The nanobody covers a lysine-rich β-sheet face of its target, a heavy metal-associated domain protein from Prevotellaceae. All structures and binding effects described here are computed, and none has been measured.

Target sequence: MKKMVLALAALLCMGAANAKTVKTTFEVNGNCENMCKPTIEKAAQRVPGVVSAKWNVKTHQLSLVYNDTQTSPEKVQKAIAAKGYDAGKVRATDAAYNSLHKCCQYKRK

Starting nanobody: QVQLVESGGGLVQPGGSLRLSCAASGFTFSKIGMNWVRQPPGKGLEWVSDIDADGSDKTYVDSVEGRFTIIRDNDKKMVYLQMTSLKTEDTAVYYCAKDAPEGEIEEFPHEGQGTQVTVSS

Predicted structure:
């Protein structure tokens, strides 16, 4: 019990001292502004620690602003991929991809 | 050499307005997204807003949405932050920052000295 209390206190102190808001970009496959863009952005925005997510249909780039102690690009990519969209290095399952509306079923590599 | 020079800060009462300016040089401004970040007293940098290269997409942190507007002028190589309905919690040094290259993590190292905004009654 004493060791767990000390570890929790140390973890909280380190987390508060090291929190940073950072920005990165990664590719998210998708093909339309009306259906893919809102779905991709909402999937990313719902991840705790995401401050902003914006996906550009022309470049296929998602711009992600996030708190680096709460989340990571990989966690966001997994959330997007769960909706059927390949994101960064994370490939959506065939089941998730095939559940997309037919007009959203982009060409996969 | 990348240079970003911020200006337009000042002392203003709550509810007031300011327009910050950022003059950019040393890179192809029209091809790079731009950001405003701020550092409140005794705190780390906070991201405030961004605008993509052609100015078509803008986003804001929730606490300033509806009050702040980011604007760019690619001909003059300028970014602005129009601030209205200012609150005491908006007190900070404000910096502009260019986007990092695609795929890299941007930690917002500021290039300029920033401009002080103080909101106090």
């Amino acid at each position: 019990m004493k060791k767990m209390v000390l570890a929790l206190a140390a973890l909280l102190c380190m987390g508060a001292a090291n929190a940073k808001t950072v920005k990165t970009t990664f590719e998210v496959n998708g093909n339309c502004e009306n259906m893919c863009k809102p779905t991709i952005e909402k999937a990313a925005q719902r991840v705790p620690g995401v401050v902003s997510a914006k996906w550009n249909v022309k470049t296929h780039q998602l711009s992600l602003v996030y708190n680096d102690t709460q989340t990571s690009p990989e966690k966001v990519q997994k959330a997007i991929a769960a909706k059927g969209y390949d994101a960064g290095k994370v490939r959506a399952t065939d089941a998730a991809y095939n559940s997309l509306h037919k007009c959203c079923q982009y060409k996969r590599k | 050499q990348v240079q970003l020079v911020e200006s337009g800060g000042g002392l203003v009462q709550p509810g007031g307005s300011l327009r910050l300016s950022c003059a950019a040089s040393g890179f192809t401004f029209s091809k790079i997204g731009m950001n405003w970040v701020r550092q409140p007293p005794g705190k780390g940098l906070e991201w405030v807003s961004d605008i993509d290269a052609d100015g078509s997409d803008k986003t804001y942190v929730d606490s300033v949405e509806g009050r702040f507007t980011i604007i760019r002028d690619n001909d003059k190589k300028m970014v602005y932050l129009q601030m209205t309905s200012l609150k005491t919690e908006d007190t900070a040094v404000y910096y502009c920052a260019k986007d990092a290259p695609e795929g890299e993590i941007e930690e917002f190292p500021h290039e300029g000295q920033g401009t002080q905004v103080t909101v106090s009654s």

Numbering is sequential along each chain and follows no antibody scheme. The nanobody's CDR3 loop runs along the target from Lys20 to Thr25, while its framework Trp47 rests on target Val51, Ser52 and Val65. Binder Asn35, Asp50 and Asp99 surround target Lys23, and Asp50 also reaches target Lys54.

Mutations are always in the binder. Each variant is built on and compared with the template, the best design so far.

## Variant 1: Glu107 to Ile

Glu107, in CDR3, forms a salt bridge with target Lys20 and touches Val22. Isoleucine reduces predicted binding and is not kept. The binder's placement becomes uncertain, perhaps because the starting design relies on that charge pair.

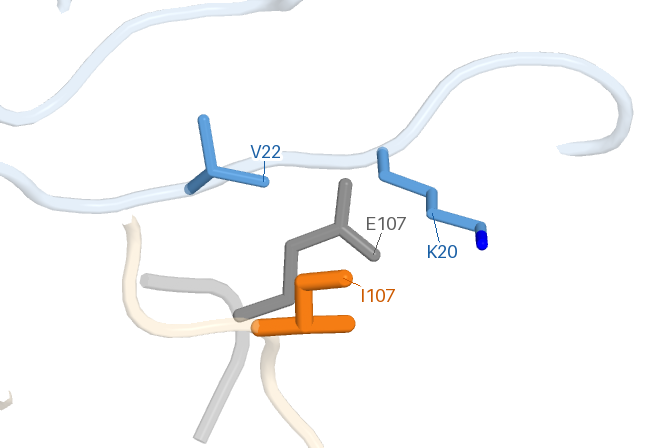
Glu107 to Ile, with the old side chain in gray, the new one in orange, and target Lys20 and Val22 in blue. Dashes in these pictures mark polar contacts in a single prediction; the text goes by what most predictions agree on, which may be fewer bonds.

## Variant 2: Asp57 to Gln, Phe108 to Tyr

Asp57, in CDR2, lies against target Lys54, and Phe108, in CDR3, against target Val22 and Lys23. The pair brings a large predicted loss, so the template stands. No reliable complex emerges. A buried hydroxyl or the lost negative charge could be responsible.

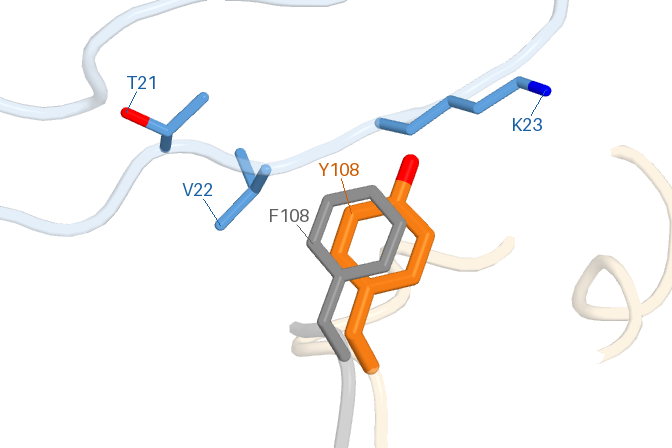
Phe108 to Tyr beside target Thr21, Val22 and Lys23.

## Variant 3: Asp50 to Thr, Glu102 to His

Asp50, at the base of CDR2, pairs with target Lys23 and Lys54, while Glu102 in CDR3 hydrogen-bonds to target Gln61. The combination is computed to be unfavorable and is dropped. The binding mode is unresolved. Removing an acid between lysines is a plausible cause, though neither mutation is isolated.

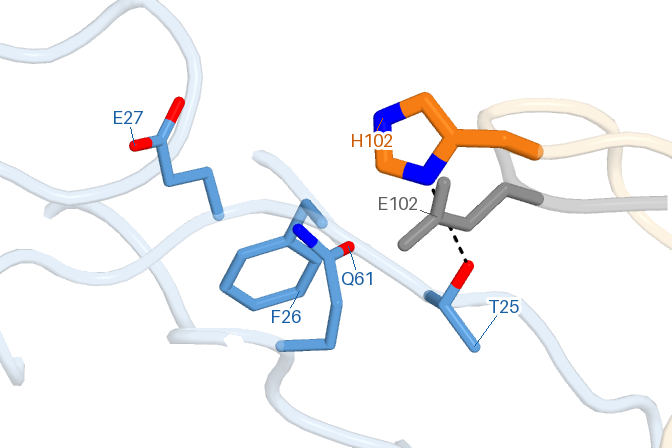
Glu102 to His near target Thr25, Phe26, Glu27 and Gln61.

## Variant 4: Phe108 to Pro

This mutation removes the aromatic ring that covers target Val22 and Lys23. Predicted binding is greatly reduced, and phenylalanine stays. The binder has no dependable placement; proline probably both sacrifices packing and constrains the loop.

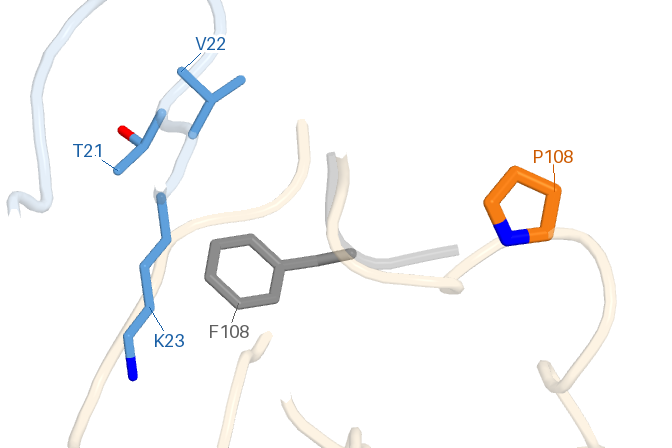
Phe108 to Pro, overlaid on the template's pose, with target Thr21, Val22 and Lys23.

## Variant 5: Ile105 to Asn

Ile105, in the middle of CDR3, makes a nonpolar contact with target Val22. Asparagine causes a large predicted loss and is discarded. Its contacts cannot be assigned reliably, but a polar amide is likely a poor partner for valine.

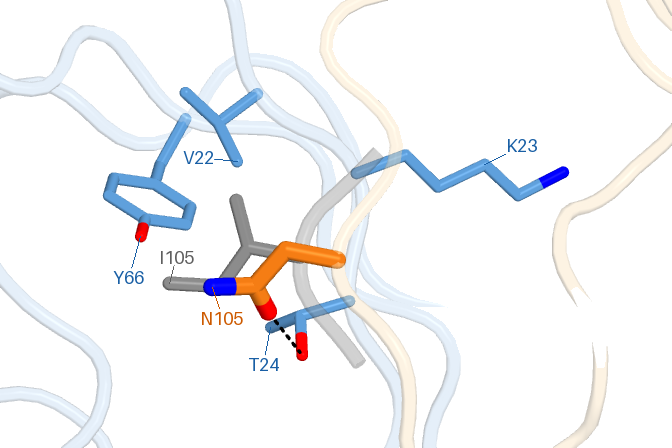
Ile105 to Asn among target Val22, Lys23, Thr24 and Tyr66.

## Variant 6: Glu102 to Arg, Pro109 to Arg

Glu102 touches and hydrogen-bonds to target Gln61, whereas Pro109, late in CDR3, has no consistent target contact. Predicted binding is improved, and both arginines enter the template. Arg102 lies against Gln61 without the hydrogen bond, and Arg109 finds no lasting partner. These contacts neither explain the gain nor show which mutation supplies it.

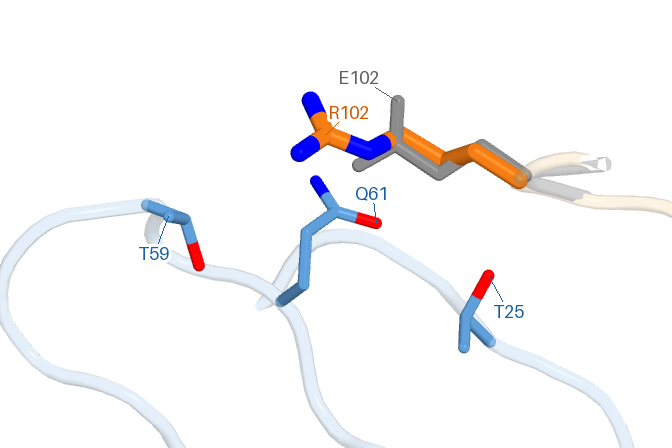
Glu102 to Arg with target Thr25, Thr59 and Gln61.

## Variant 7: Glu106 to Leu

Glu106, in CDR3, rests on target Lys23, and their backbones share a hydrogen bond. Leucine gives a predicted gain and is carried forward. Both interactions persist, although binder Asp57 loses contact with target Lys54. Leucine may better suit the hydrocarbon stem of Lys23, whose charge already has acidic partners.

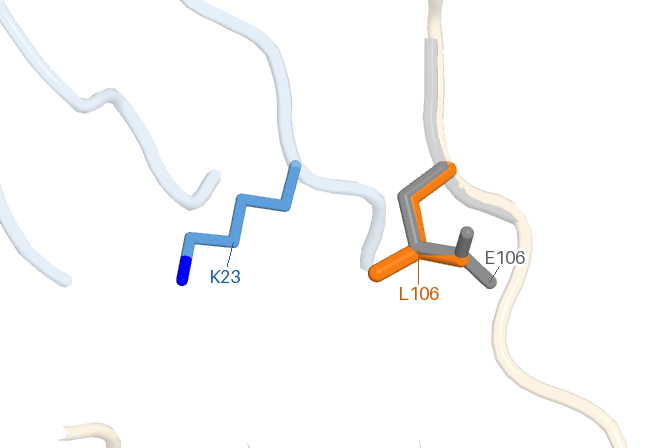
Glu106 to Leu next to target Lys23.

## Variant 8: Asp99 to Tyr, Leu106 to Glu

Both CDR3 residues engage target Lys23, Asp99 by a salt bridge and Leu106 by packing and backbone pairing. The variant is computed to be strongly unfavorable and is set aside. Its docking is uncertain. Glutamate undoes the previous gain, and a bulky tyrosine may further disrupt the acidic site around the lysine.

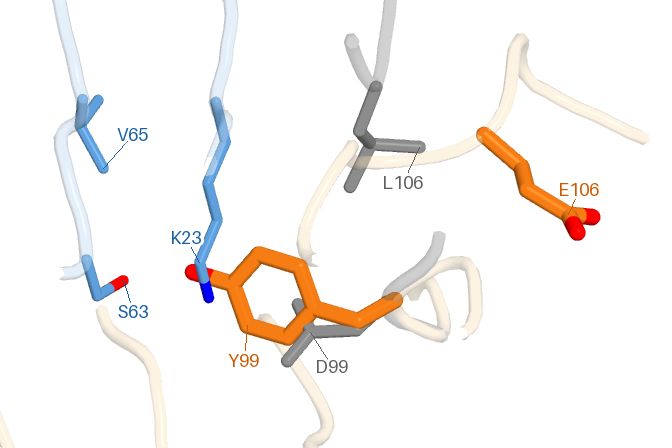
Leu106 to Glu and Asp99 to Tyr, overlaid on the template's pose, with target Lys23, Ser63 and Val65.

## Variant 9: Leu106 to Arg

Here the leucine against target Lys23 is replaced alone. The predicted loss is large, so leucine remains. Arginine keeps the backbone hydrogen bond but loses the packing, and contacts gained by binder Asp50 and Asp57 with target Lys54 do not compensate. Repulsion from Lys23 is a likely cause.

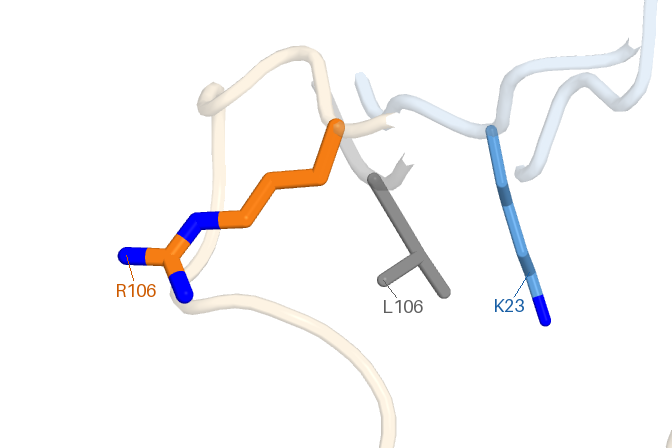
Leu106 to Arg next to target Lys23.

## Variant 10: Glu104 to Pro

Glu104, in CDR3, makes a backbone hydrogen bond with target Thr24. With proline, predicted binding is sharply reduced, and the template is retained. Proline only grazes target Lys23 and Thr24, and binder Arg102 leaves target Gln61. Its rigid ring and missing amide hydrogen probably disturb the loop's fit along the strand.

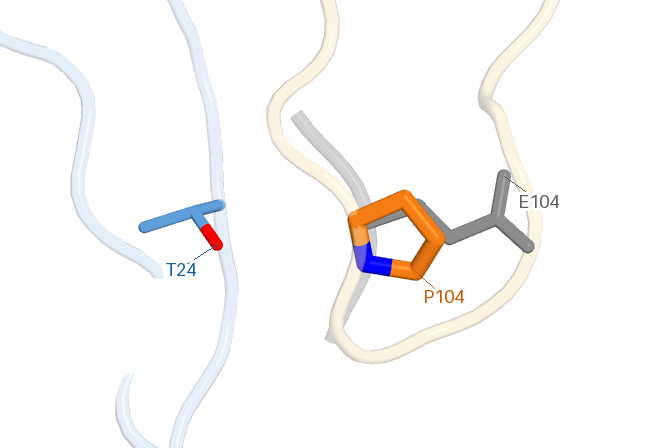
Glu104 to Pro beside target Thr24.

## Variant 11: Thr59 to Asp

Binder Thr59, on the strand leaving CDR2, touches target Lys54. Aspartate is computed to be favorable and joins the template. It keeps that contact, and also touches and hydrogen-bonds to target Ser52, while binder Asp57 gains a salt bridge with target Lys37. A carboxylate seems well suited to this polar, positively charged patch.

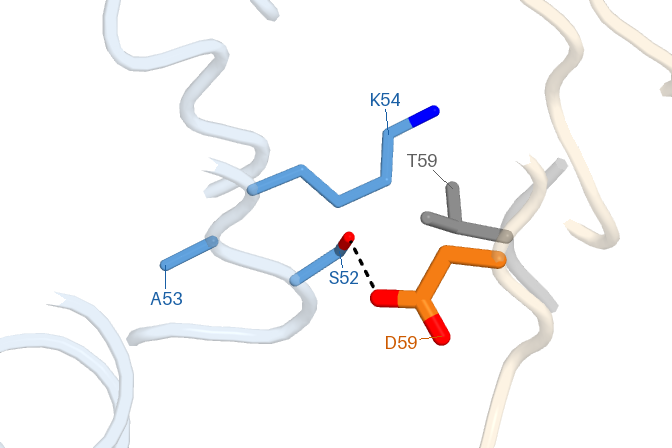
Thr59 to Asp with target Ser52, Ala53 and Lys54.

## Variant 12: Asn35 to Arg, Gly103 to Ser

Asn35, at the end of CDR1, hydrogen-bonds to target Lys23, and Gly103 in CDR3 makes backbone hydrogen bonds with target Thr24 and Thr25. A large predicted loss follows, and neither mutation is kept. The complex is poorly defined. Arginine could repel Lys23, or serine could strain a turn that needs glycine.

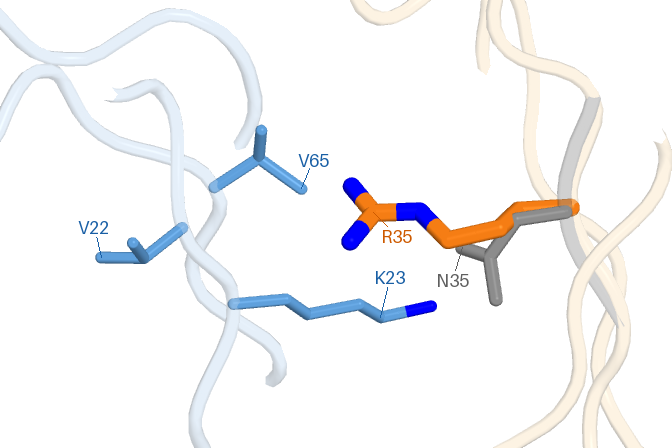
Asn35 to Arg, overlaid on the template's pose, with target Val22, Lys23 and Val65.

## Variant 13: Phe108 to Thr

In the current template, Phe108 spans target Thr21, Val22 and Lys23. Threonine greatly reduces predicted binding and is rejected. It holds no stable target contact, and binder Gly103 loses its bond to target Thr24. Binder Trp47 gains a backbone hydrogen bond with target Thr21, and binder Asp57 nears target Glu41, a like charge. The rearrangement suggests that the ring anchors the binder's position.

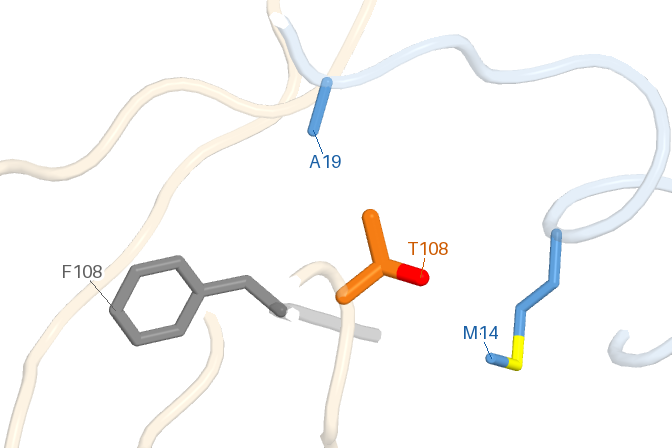
Phe108 to Thr, with the template binder overlaid on the new pose, near target Met14 and Ala19.

## Variant 14: Arg102 to Tyr

Arg102 leans on target Gln61. Tyrosine leaves predicted binding essentially unchanged, so arginine stays. The ring touches target Thr25 as well as Gln61, but binder Gly103 loses its hydrogen bond to target Thr24. These effects may cancel.

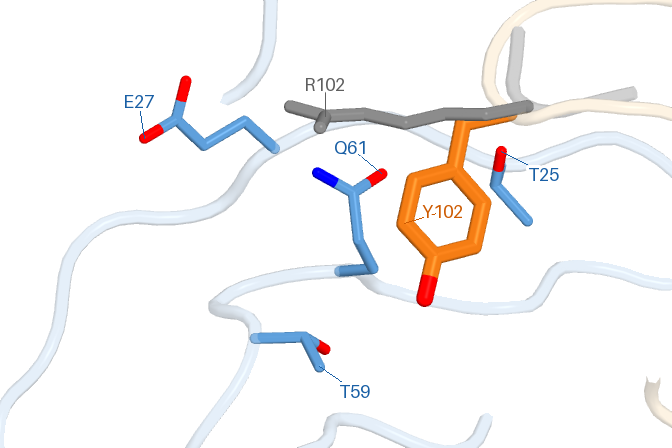
Arg102 to Tyr among target Thr25, Glu27, Thr59 and Gln61.

## Variant 15: Glu107 to Asp

Glu107 now lies along target Lys20 and forms a salt bridge with it. The shorter acid is computed to be about neutral and is not adopted. The salt bridge survives without the packing, and binder Asp57 approaches target Glu41. That packing appears to contribute little.

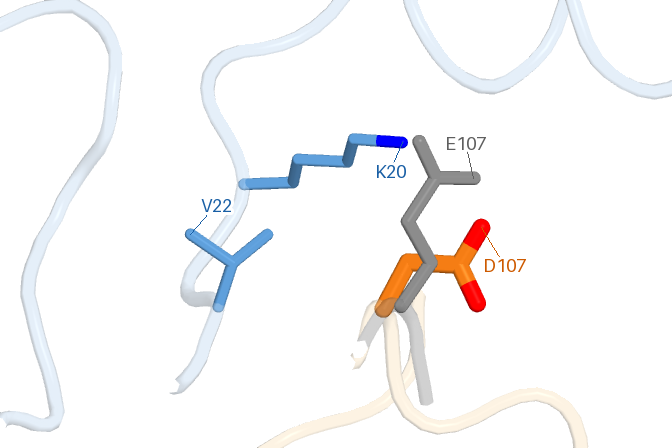
Glu107 to Asp, with the template binder overlaid on the new pose, beside target Lys20 and Val22.

## Variant 16: Asp57 to Glu

Asp57 pairs with target Lys37 and meets target Lys54 through packing and a backbone hydrogen bond. There is no clear predicted gain or loss, and aspartate remains. Glutamate keeps the salt bridge and trades Lys54 for target Asn56, to which binder Asp52 now hydrogen-bonds. It also nears target Glu33 and Glu41, where repulsion may offset any benefit.

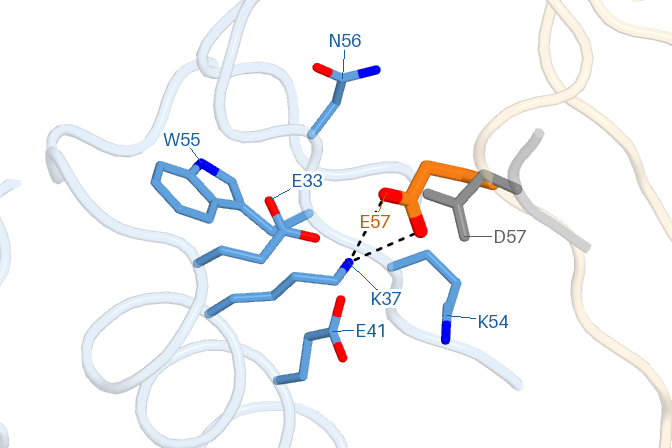
Asp57 to Glu with target Glu33, Lys37, Glu41, Lys54, Trp55 and Asn56.

## Variant 17: Glu107 to Ile

Isoleucine again replaces the partner of target Lys20, this time in the current template. Predicted binding is roughly unchanged, and the template stands. The salt bridge is gone, and isoleucine only brushes target Val22. Since the same mutation is unfavorable in the starting design, the intervening changes may have made this charge pair dispensable.

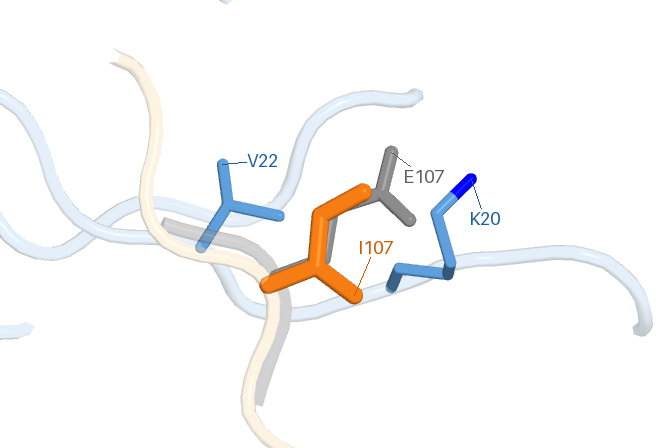
Glu107 to Ile beside target Lys20 and Val22.

## The best design and what the target favors

The best design is variant 11, which carries Thr59 to Asp, Glu102 to Arg, Glu106 to Leu and Pro109 to Arg. Its predicted binding is greatly improved over the start, and its interface is modelled with confidence.

Final nanobody: QVQLVESGGGLVQPGGSLRLSCAASGFTFSKIGMNWVRQPPGKGLEWVSDIDADGSDKDYVDSVEGRFTIIRDNDKKMVYLQMTSLKTEDTAVYYCAKDAPRGEILEFRHEGQGTQVTVSS

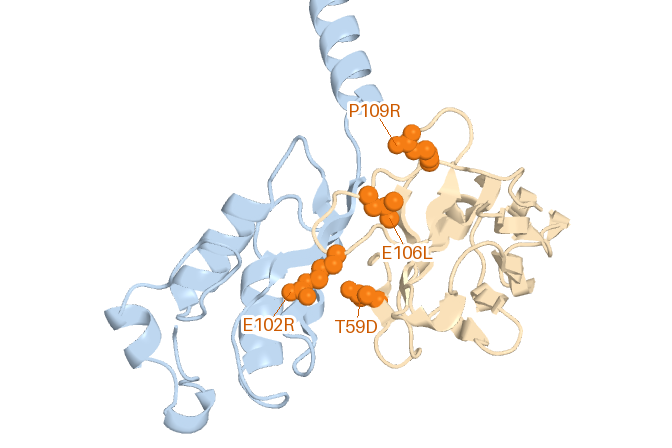
The final complex, with the target in pale blue, the binder in pale orange, and side chains that differ from the start as orange spheres.

The predictions favor a binder organized around target Lys23. Binder Asn35, Asp50 and Asp99 meet its charged tip, while leucine at 106 packs against it and fares better than glutamate or arginine. Every variant altering that polar trio loses predicted binding, although each also carries a second mutation.

Around target Val22, the predictions favor hydrophobic side chains, namely binder Ile105 and Phe108. Binder positions 103, 104 and 106 should keep their backbone hydrogen bonds to the target strand. Toward target Ser52, Lys54 and Lys37, aspartate is preferred to threonine at binder position 59, and either acid serves at 57. Binder Trp47 supplies framework packing, though its importance is untested.

Binder positions 102 and 107 tolerate some change in the final design. The predictions argue against proline at 104 or 108, small polar residues at 105 or 108, and positive charge beside target Lys23.